The starting design is a nanobody that sits against a short helix, and the loop leading into it, on a bacterial AMP-dependent synthetase/ligase domain-containing protein. Nothing here has been assayed: the structures and all effects on binding are a model's predictions.

Target sequence: MYPGEIAKSTPDKPAIIMSDTGESMSFLELHEYAERMANLFQAAGLKPGDHVALCLENRMEFLPICWGAHYAGLYYTAISSRLTAPEMAYIINDCGAGAFITSTYKAQEAIELEDDIPHVFAT

Starting nanobody: EVQLVESGGGLVQPGGSLRLSCTASGMIDNIKFMGWYRQAPGNQRELAATILGNGDTIYADSVKGRFTISRDKNTVYLQMNSLKPEDTAVYYCHLFYEDRGGYYPDYWGQGTQVTVSS

Structure prediction before any mutation:
């Protein structure tokens, strides 16, 4: 079941509720966020079957970014923010990620070790 | 489902040695890295050593020259020599692997206590 299908029938229904802050996102908001991310990936030149890497703490935008990748036909790899920069760089290079989405300072260091990653998005 | 089975912790005097092992149970086709993180009381969990899928190794500066990591298929070993009181921590086995088209779950063991004390 895709968020877009639920957004048509129950757009205001909560899809994500953050346990620590109580902050929420409806199915419509999730779907629209996912569409924007899919468009960003496509504008960056990513094609179905390509790969993205994510290094996001426990953040609300994690799920919509994953659905954005799914909408664009991309594979994604979730990378723990507890990993060291060399470990992150290894995963990014090994999976052949064409885009790297992160919100952590360590992940920026990992980008400096990667030879061929065309797009980095910071949240 | 993947489970990590750790062994080899214990109490040892300064200058002593311990060998940790961790075996990943289940069907694992493509290990990207296996290794050990450690957490001392009051501190955040930190890398001790890891071995990558290509065989390269990463060590924390504090353990270089004293710890040696190796892997045989689904089992990772940490040889800890010249142990110091500062090495006292819970050591957690850490696994990252590829599962069917790009899912990379992050798995942790239950932890094994290493205590270096006279």
């Amino acid at each position: 079941m895709y968020p877009g299908e639920i957004a048509k029938s129950t757009p205001d229904k909560p899809a994500i509720i953050m346990s620590d802050t109580g902050e929420s996102m409806s199915f419509l908001e999730l779907h629209e966020y996912a569409e924007r991310m899919a468009n960003l990936f496509q504008a960056a030149g990513l094609k179905p079957g390509d790969h993205v890497a994510l290094c996001l703490e426990n953040r609300m935008e994690f799920l919509p970014i994953c659905w954005g990748a799914h909408y664009a036909g991309l594979y994604y790899t979730a990378i723990s923010s507890r990993l060291t920069a060399p470990e992150m760089a290894y995963i990014i290079n090994d999976c052949g990620a064409g885009a790297f989405i992160t919100s952590t300072y360590k992940a920026q260091e990992a980008i400096e070790l990667e030879d061929d990653i065309p797009h980095v998005f910071a949240t | 489902e993947v489970q990590l089975v750790e062994s080899g912790g214990g109490l040892v005097q300064p200058g002593g040695s311990l060998r940790l092992s961790c075996t990943a149970s289940g069907m694992i086709d493509n290990i990207k890295f296996m290794g050990w993180y450690r957490q001392a009381p009051g501190n955040q969990r930190e890398l001790a050593a890891t071995i990558l899928g290509n065989g390269d190794t990463i060590y924390a500066d504090s353990v270089k020259g004293r710890f040696t990591i190796s892997r045989d298929k689904n089992t990772v070993y940490l040889q800890m020599n010249s142990l110091k009181p500062e090495d006292t921590a819970v050591y957690y086995c850490h696994l990252f692997y590829e599962d069917r088209g790009g899912y990379y779950p992050d798995y942790w063991g239950q932890g094994t206590q290493v205590t270096v004390s006279s």

Numbering runs sequentially along each chain, without an antibody scheme. In CDR1, Phe33 covers target Leu83, Glu87 and Ile91, while Lys32 forms a salt bridge with target Asp94. CDR2 lies along target Pro86, Glu87 and Tyr90, and Phe96 of CDR3 rests on target Ile91. The framework joins in: Tyr37 hydrogen-bonds to target Glu87, Leu47 meets target Thr84, and Arg45 sits near the like charge of target Arg82. This design is the initial reference, and all changes are in the binder.

The first mutant has phenylalanine in place of Leu52 and leucine in place of His94, and is predicted to bind more tightly. In CDR2, Leu52 lies against target Tyr90, whereas the broader ring also reaches Glu87. At the base of CDR3, leucine settles onto target Leu83, which histidine only grazes. Binder Tyr37 and Thr50 gain hydrogen bonds to the target's Thr84 backbone and Glu87, respectively. Fuller nonpolar packing probably helps, though neither change is isolated. Both enter the reference.

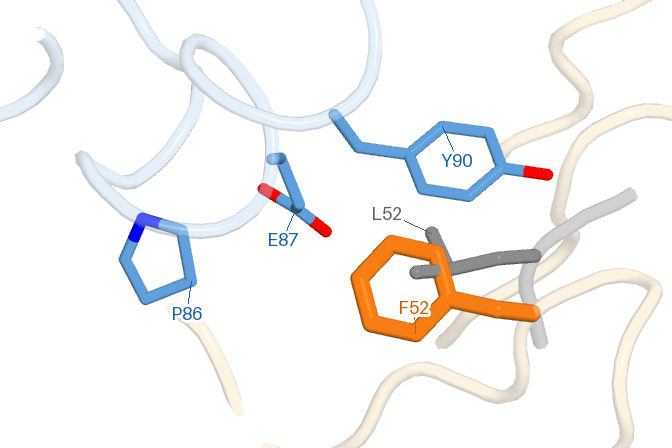
Phenylalanine (orange) in place of Leu52 (gray), with target Pro86, Glu87 and Tyr90 in blue. Throughout, dashed lines are the polar contacts of just the one model drawn; the text goes by what most predictions agree on, which may be fewer bonds.

With glutamate in place of Lys32, serine in place of Leu94, tyrosine in place of Gly102 and proline in place of Asp106, the nanobody is predicted to bind much more weakly. No reliable arrangement of the complex emerges. Glutamate would face target Asp94 with a like charge, and serine would give up nonpolar contact with target Leu83. The other two positions hardly meet the target, but could reshape CDR3.

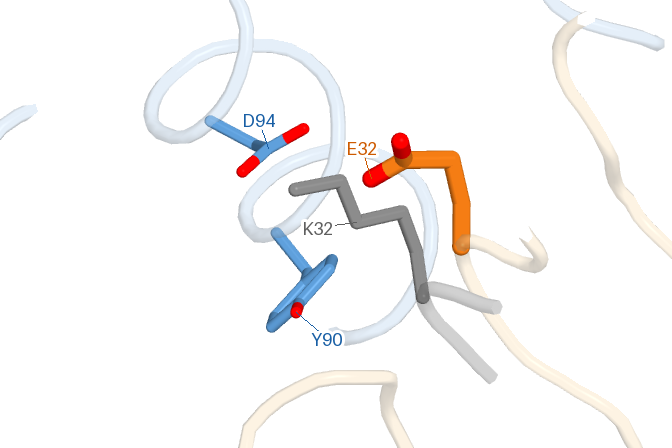
Glutamate in place of Lys32, near target Tyr90 and Asp94.

Phenylalanine in place of Gly102 gives a mutant predicted to bind more tightly, and it becomes the reference. The glycine skims target His51 and Thr77, and the ring finds no lasting partner, so the benefit looks indirect. Binder Tyr103 takes over from Tyr104 against target Thr77 and hydrogen-bonds to the backbone of target Asp94, while binder Ile58 gains contact with target Glu87.

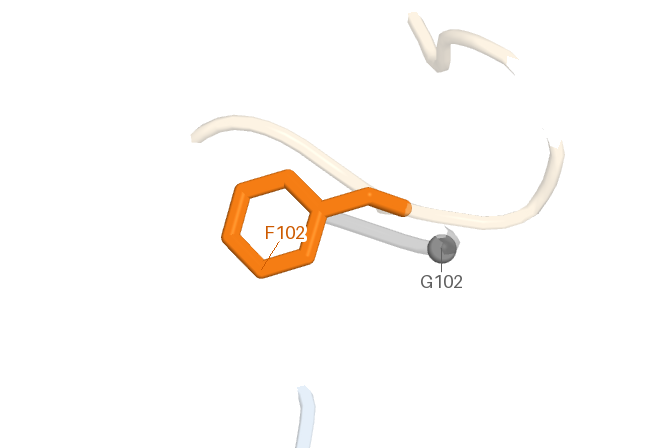
Phenylalanine in place of Gly102, with no target residue near enough to draw.

Leucine in place of both Gly53 and Gly101 is predicted to make the nanobody bind far more weakly. Position 53 still only brushes target Tyr90, and position 101 loses its faint touch on target His51. Binder Phe102 and Tyr104 pick up target Tyr75 and Thr77, but Tyr103 loses its packing against target Thr77 and its hydrogen bonds to Asp94. The added bulk seems to rearrange CDR3 unprofitably.

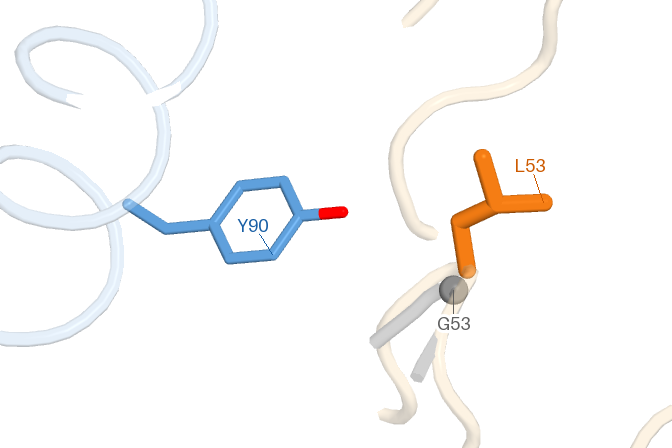
Leucine in place of Gly53, beside target Tyr90.

A mutant carrying methionine in place of Phe33 and glutamine in place of Phe52 is predicted to bind much more weakly. In the reference both rings lie on target Glu87 and Tyr90, and Phe33 also covers Ile91. The mutant cannot be placed with confidence, perhaps because flexible side chains are poor substitutes for these flat surfaces.

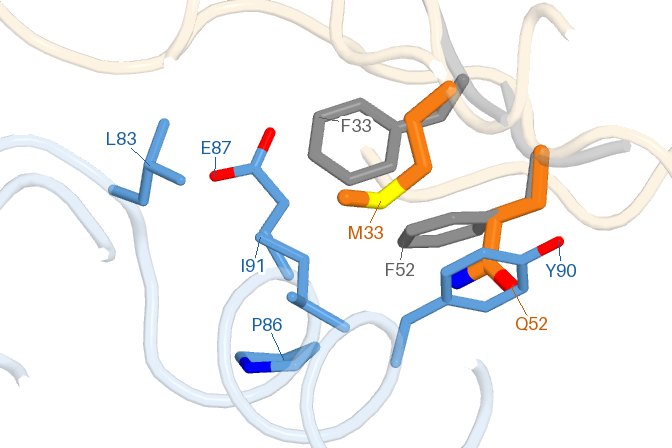
Methionine in place of Phe33 and glutamine in place of Phe52, overlaid on the reference pose near target Glu87, Tyr90 and Ile91.

With lysine in place of Tyr103, the design is predicted to bind far more weakly. The tyrosine lies against target Thr77, Asp94 and Cys95 and hydrogen-bonds to Asp94. Lysine might seem a natural partner for that aspartate, but it merely grazes target Ala78, and binder Ile58 slips off target Glu87.

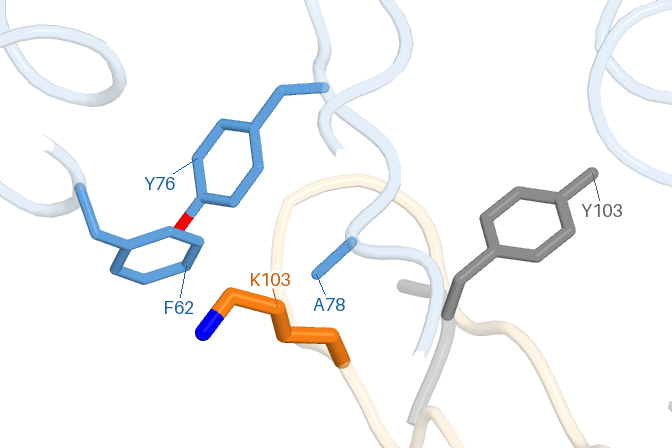
Lysine in place of Tyr103, with the reference overlaid on the new pose near target Phe62, Tyr76 and Ala78.

Next come lysine in place of Thr50 and isoleucine in place of Phe52, a combination predicted to bind much more weakly. Thr50 hydrogen-bonds to target Glu87 at close quarters, with Phe52 alongside. The mutant has no dependable pose. Lysine may be too long despite its complementary charge, and isoleucine lacks the ring's reach.

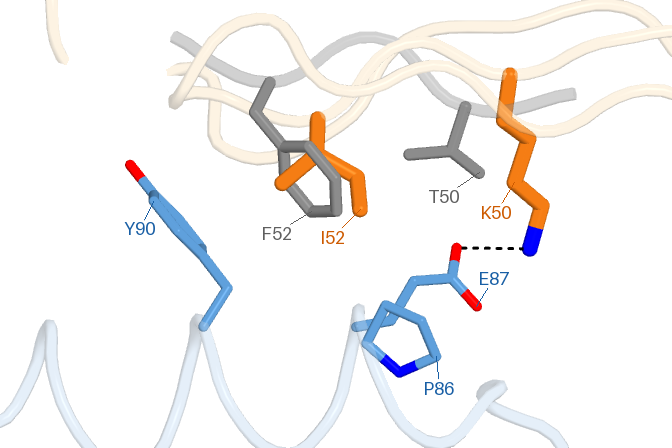
Lysine in place of Thr50 and isoleucine in place of Phe52, by target Pro86, Glu87 and Tyr90.

Given methionine in place of Tyr103, the nanobody is predicted to bind far more weakly. No convincing complex forms in the model. Methionine cannot reproduce the tyrosine's hydrogen bonding to target Asp94, on which this version of CDR3 appears to depend.

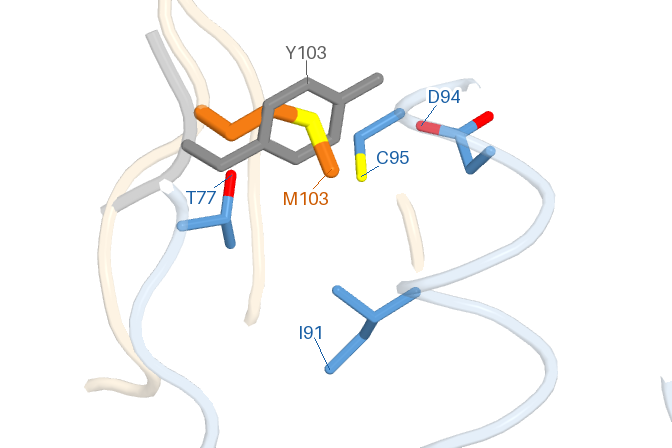
Methionine in place of Tyr103, with target Thr77, Ile91, Asp94 and Cys95.

Arginine in place of Lys32 leaves predicted binding about the same. It keeps the salt bridge to target Asp94 and trades packing there for a backbone hydrogen bond with target Tyr90. Meanwhile, binder Asp106 gains contact with target Leu83 but loses its salt bridge to Arg82. Either positive side chain seems to serve, and the reference keeps lysine.

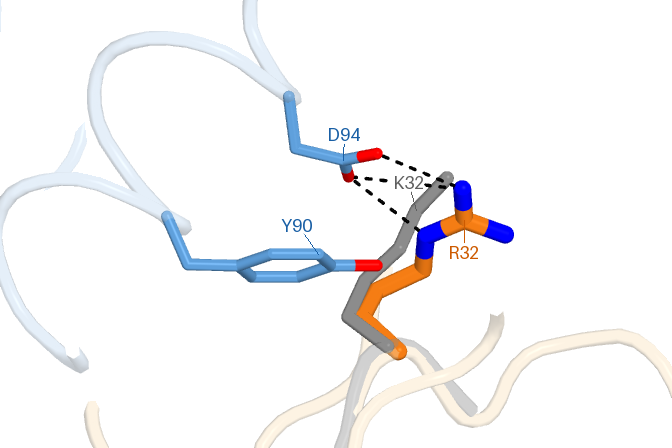
Arginine in place of Lys32, with the reference overlaid on the new pose by target Tyr90 and Asp94.

The mutant with proline in place of Phe33 and threonine in place of Phe96 is predicted to bind much more weakly. Both original rings touch target Ile91, so the changes would strip much of the cover from that nonpolar side chain, and proline may also distort the backbone. The pose is too uncertain to tell these effects apart.

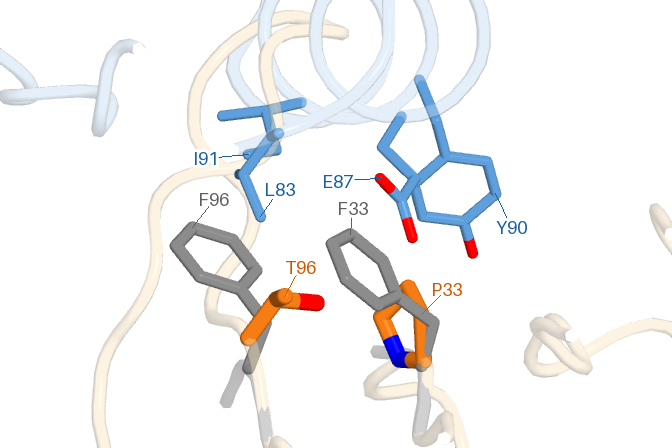
Proline in place of Phe33 and threonine in place of Phe96, overlaid on the reference pose near target Leu83, Glu87, Tyr90 and Ile91.

Histidine in place of Thr50, together with leucine in place of Ile58, yields a design predicted to bind far more weakly. The original side chains both branch close to the backbone and fit against target Glu87, with Ile58 also on Pro86. Different shapes may crowd this end of the helix, but there is no trustworthy pose to check.

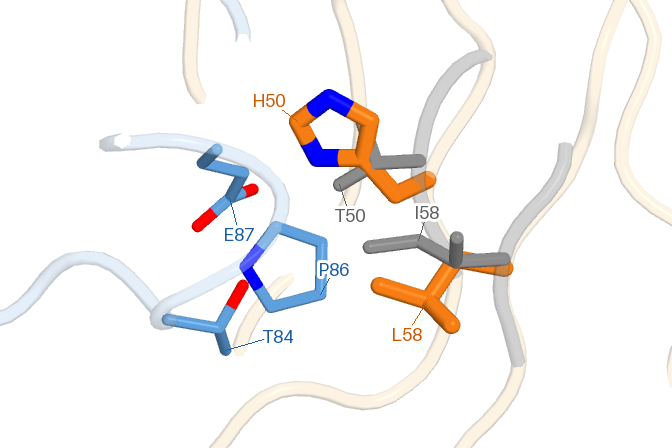
Histidine in place of Thr50 and leucine in place of Ile58, by target Thr84, Pro86 and Glu87.

With arginine in place of Lys32 and valine in place of Ile58, predicted binding is essentially unchanged, and the reference stands. Arginine again pairs with target Asp94. The smaller valine holds target Pro86 but lets go of Glu87, suggesting that this second contact is dispensable.

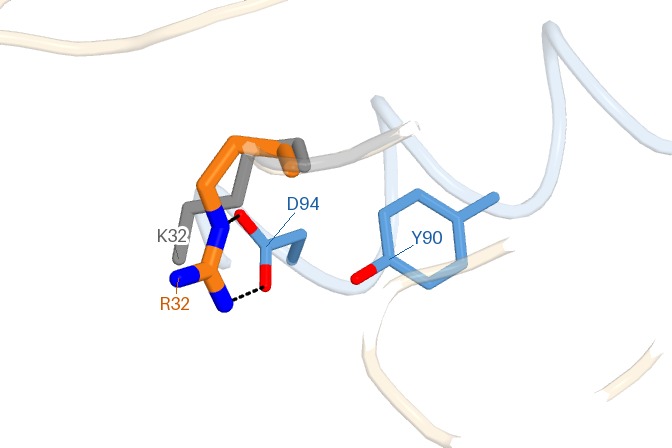
Arginine in place of Lys32, beside target Tyr90 and Asp94.

A mutant combining serine in place of Gly53, valine in place of Phe96, glycine in place of Phe102 and methionine in place of Tyr103 is predicted to bind more tightly. Serine turns a glancing contact with target Tyr90 into a hydrogen bond, and valine meets target Leu83 where the ring met Ile91. The restored glycine makes a backbone hydrogen bond to target Thr77. Methionine lies on target Tyr76, leaving binder Tyr104 against target Thr77, Asp94 and Cys95, the former partners of Tyr103. Since methionine alone fares badly, its effect evidently depends on context, perhaps on the freedom glycine gives the loop. All four changes pass into the reference.

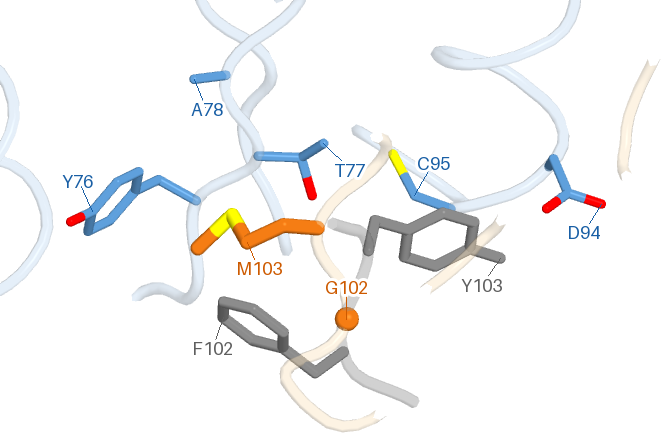
Methionine in place of Tyr103 and glycine in place of Phe102, with target Tyr76, Thr77, Ala78, Asp94 and Cys95.

With tryptophan in place of Phe33 and threonine in place of Asp106, the nanobody is predicted to bind much more weakly. Tryptophan keeps the old ring's partners and adds a hydrogen bond to target Glu87, yet binder Tyr37, Thr50 and Leu94 each lose packing. Threonine gives up aspartate's hydrogen bond to target Ser80 and salt bridge to Arg82. The cause could be the lost charge, the larger ring propping the interface open, or both.

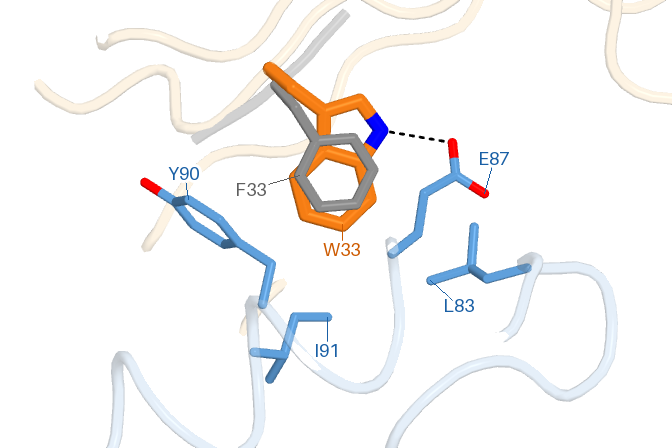
Tryptophan in place of Phe33, among target Leu83, Glu87, Tyr90 and Ile91.

Proline in place of Phe33 and asparagine in place of Asp106 produce a mutant predicted to bind far more weakly. It finds no well-defined position on the target. Proline removes the central ring, and neutral asparagine cannot form a salt bridge with target Arg82, so either could be responsible.

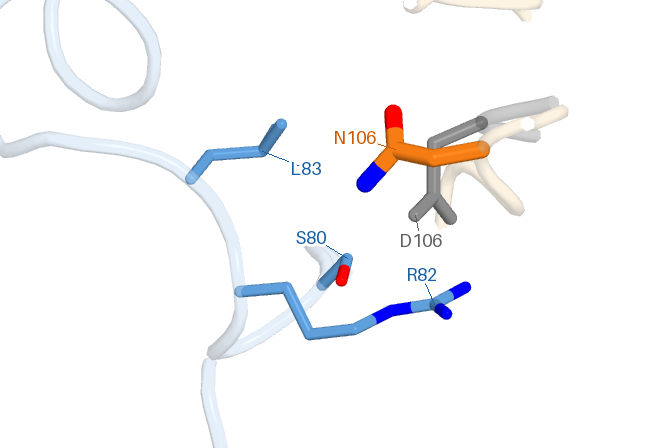
Asparagine in place of Asp106, overlaid on the reference pose near target Ser80, Arg82 and Leu83.

Carrying asparagine in place of Thr50 and phenylalanine in place of Tyr104, the design is predicted to bind more weakly. Asparagine preserves threonine's contacts with target Glu87, and binder Met103 gains target Thr77. Phenylalanine stays on target Thr77, Ile91 and Cys95 but loses both packing and hydrogen bond at Asp94. The missing hydroxyl is the likelier cause, although it is not tested alone.

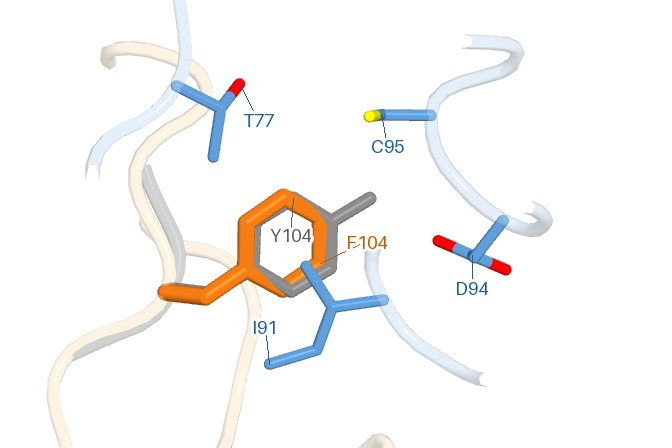
Phenylalanine in place of Tyr104, with target Thr77, Ile91, Asp94 and Cys95.

Another mutant has histidine in place of Lys32, asparagine in place of Phe33, arginine in place of Phe52 and asparagine in place of Tyr104, and is predicted to bind much more weakly. Its placement is unresolved. Rings lining the target helix give way to polar side chains, and mostly neutral histidine is probably a poorer partner for target Asp94.

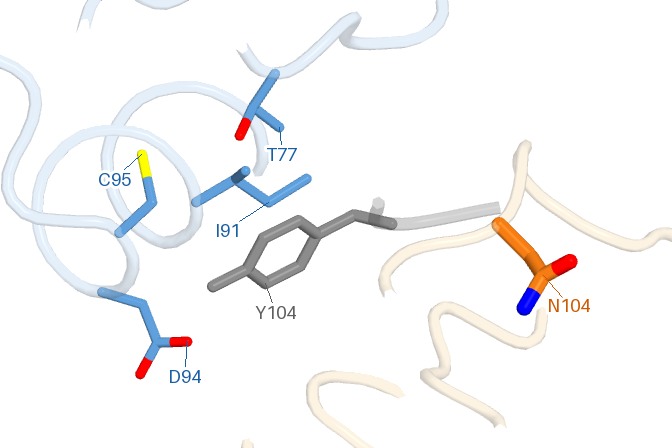
Asparagine in place of Tyr104, overlaid on the reference pose by target Thr77, Ile91, Asp94 and Cys95.

With lysine in place of Phe33, asparagine in place of Thr50, leucine in place of Tyr104 and phenylalanine in place of Asp106, the nanobody is predicted to bind far more weakly. The model settles on no credible complex. The changes would put a charge against target Leu83 and Ile91 and remove polar links to target Asp94, Ser80 and Arg82.

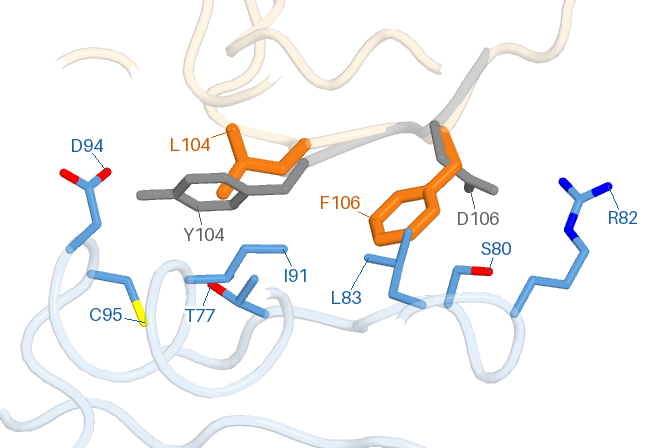
Leucine in place of Tyr104 and phenylalanine in place of Asp106, overlaid on the reference pose near target Thr77, Ser80, Arg82 and Asp94.

The best design overall differs from the start by Phe52, Ser53, Leu94, Val96 and Met103. It is predicted to bind much more tightly than the starting nanobody, with moderate confidence in the modelled interface.

Final sequence: EVQLVESGGGLVQPGGSLRLSCTASGMIDNIKFMGWYRQAPGNQRELAATIFSNGDTIYADSVKGRFTISRDKNTVYLQMNSLKPEDTAVYYCLLVYEDRGGMYPDYWGQGTQVTVSS

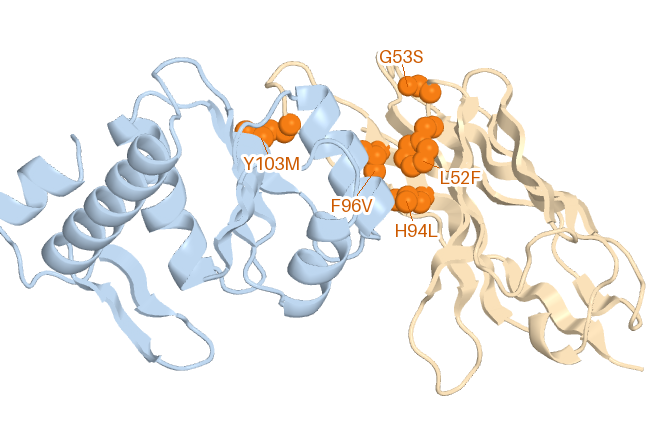
The final complex, with the target pale blue, the binder pale orange and side chains that differ from the start as orange spheres.

Against this target, the predictions favor aromatic and nonpolar cover for the helix and its preceding loop: binder Phe33 across target Leu83, Glu87, Tyr90 and Ile91, Phe52 on target Glu87 and Tyr90, Leu94 and Val96 on target Leu83, and isoleucine or valine at 58 on target Pro86. Around that core they favor matched polar partners: binder Tyr37 and Thr50 for target Glu87, Ser53 for target Tyr90, and Asp106 for target Ser80 and Arg82. Target Asp94 is best served by lysine or arginine at binder position 32 plus a CDR3 tyrosine, at 103 or 104 according to how the loop lies. The predictions argue against replacing Phe33, removing the ring at 52 or that tyrosine, putting long or bulky side chains at 50, or losing the charge at 32 or 106, though most of these warnings rest on changes made together.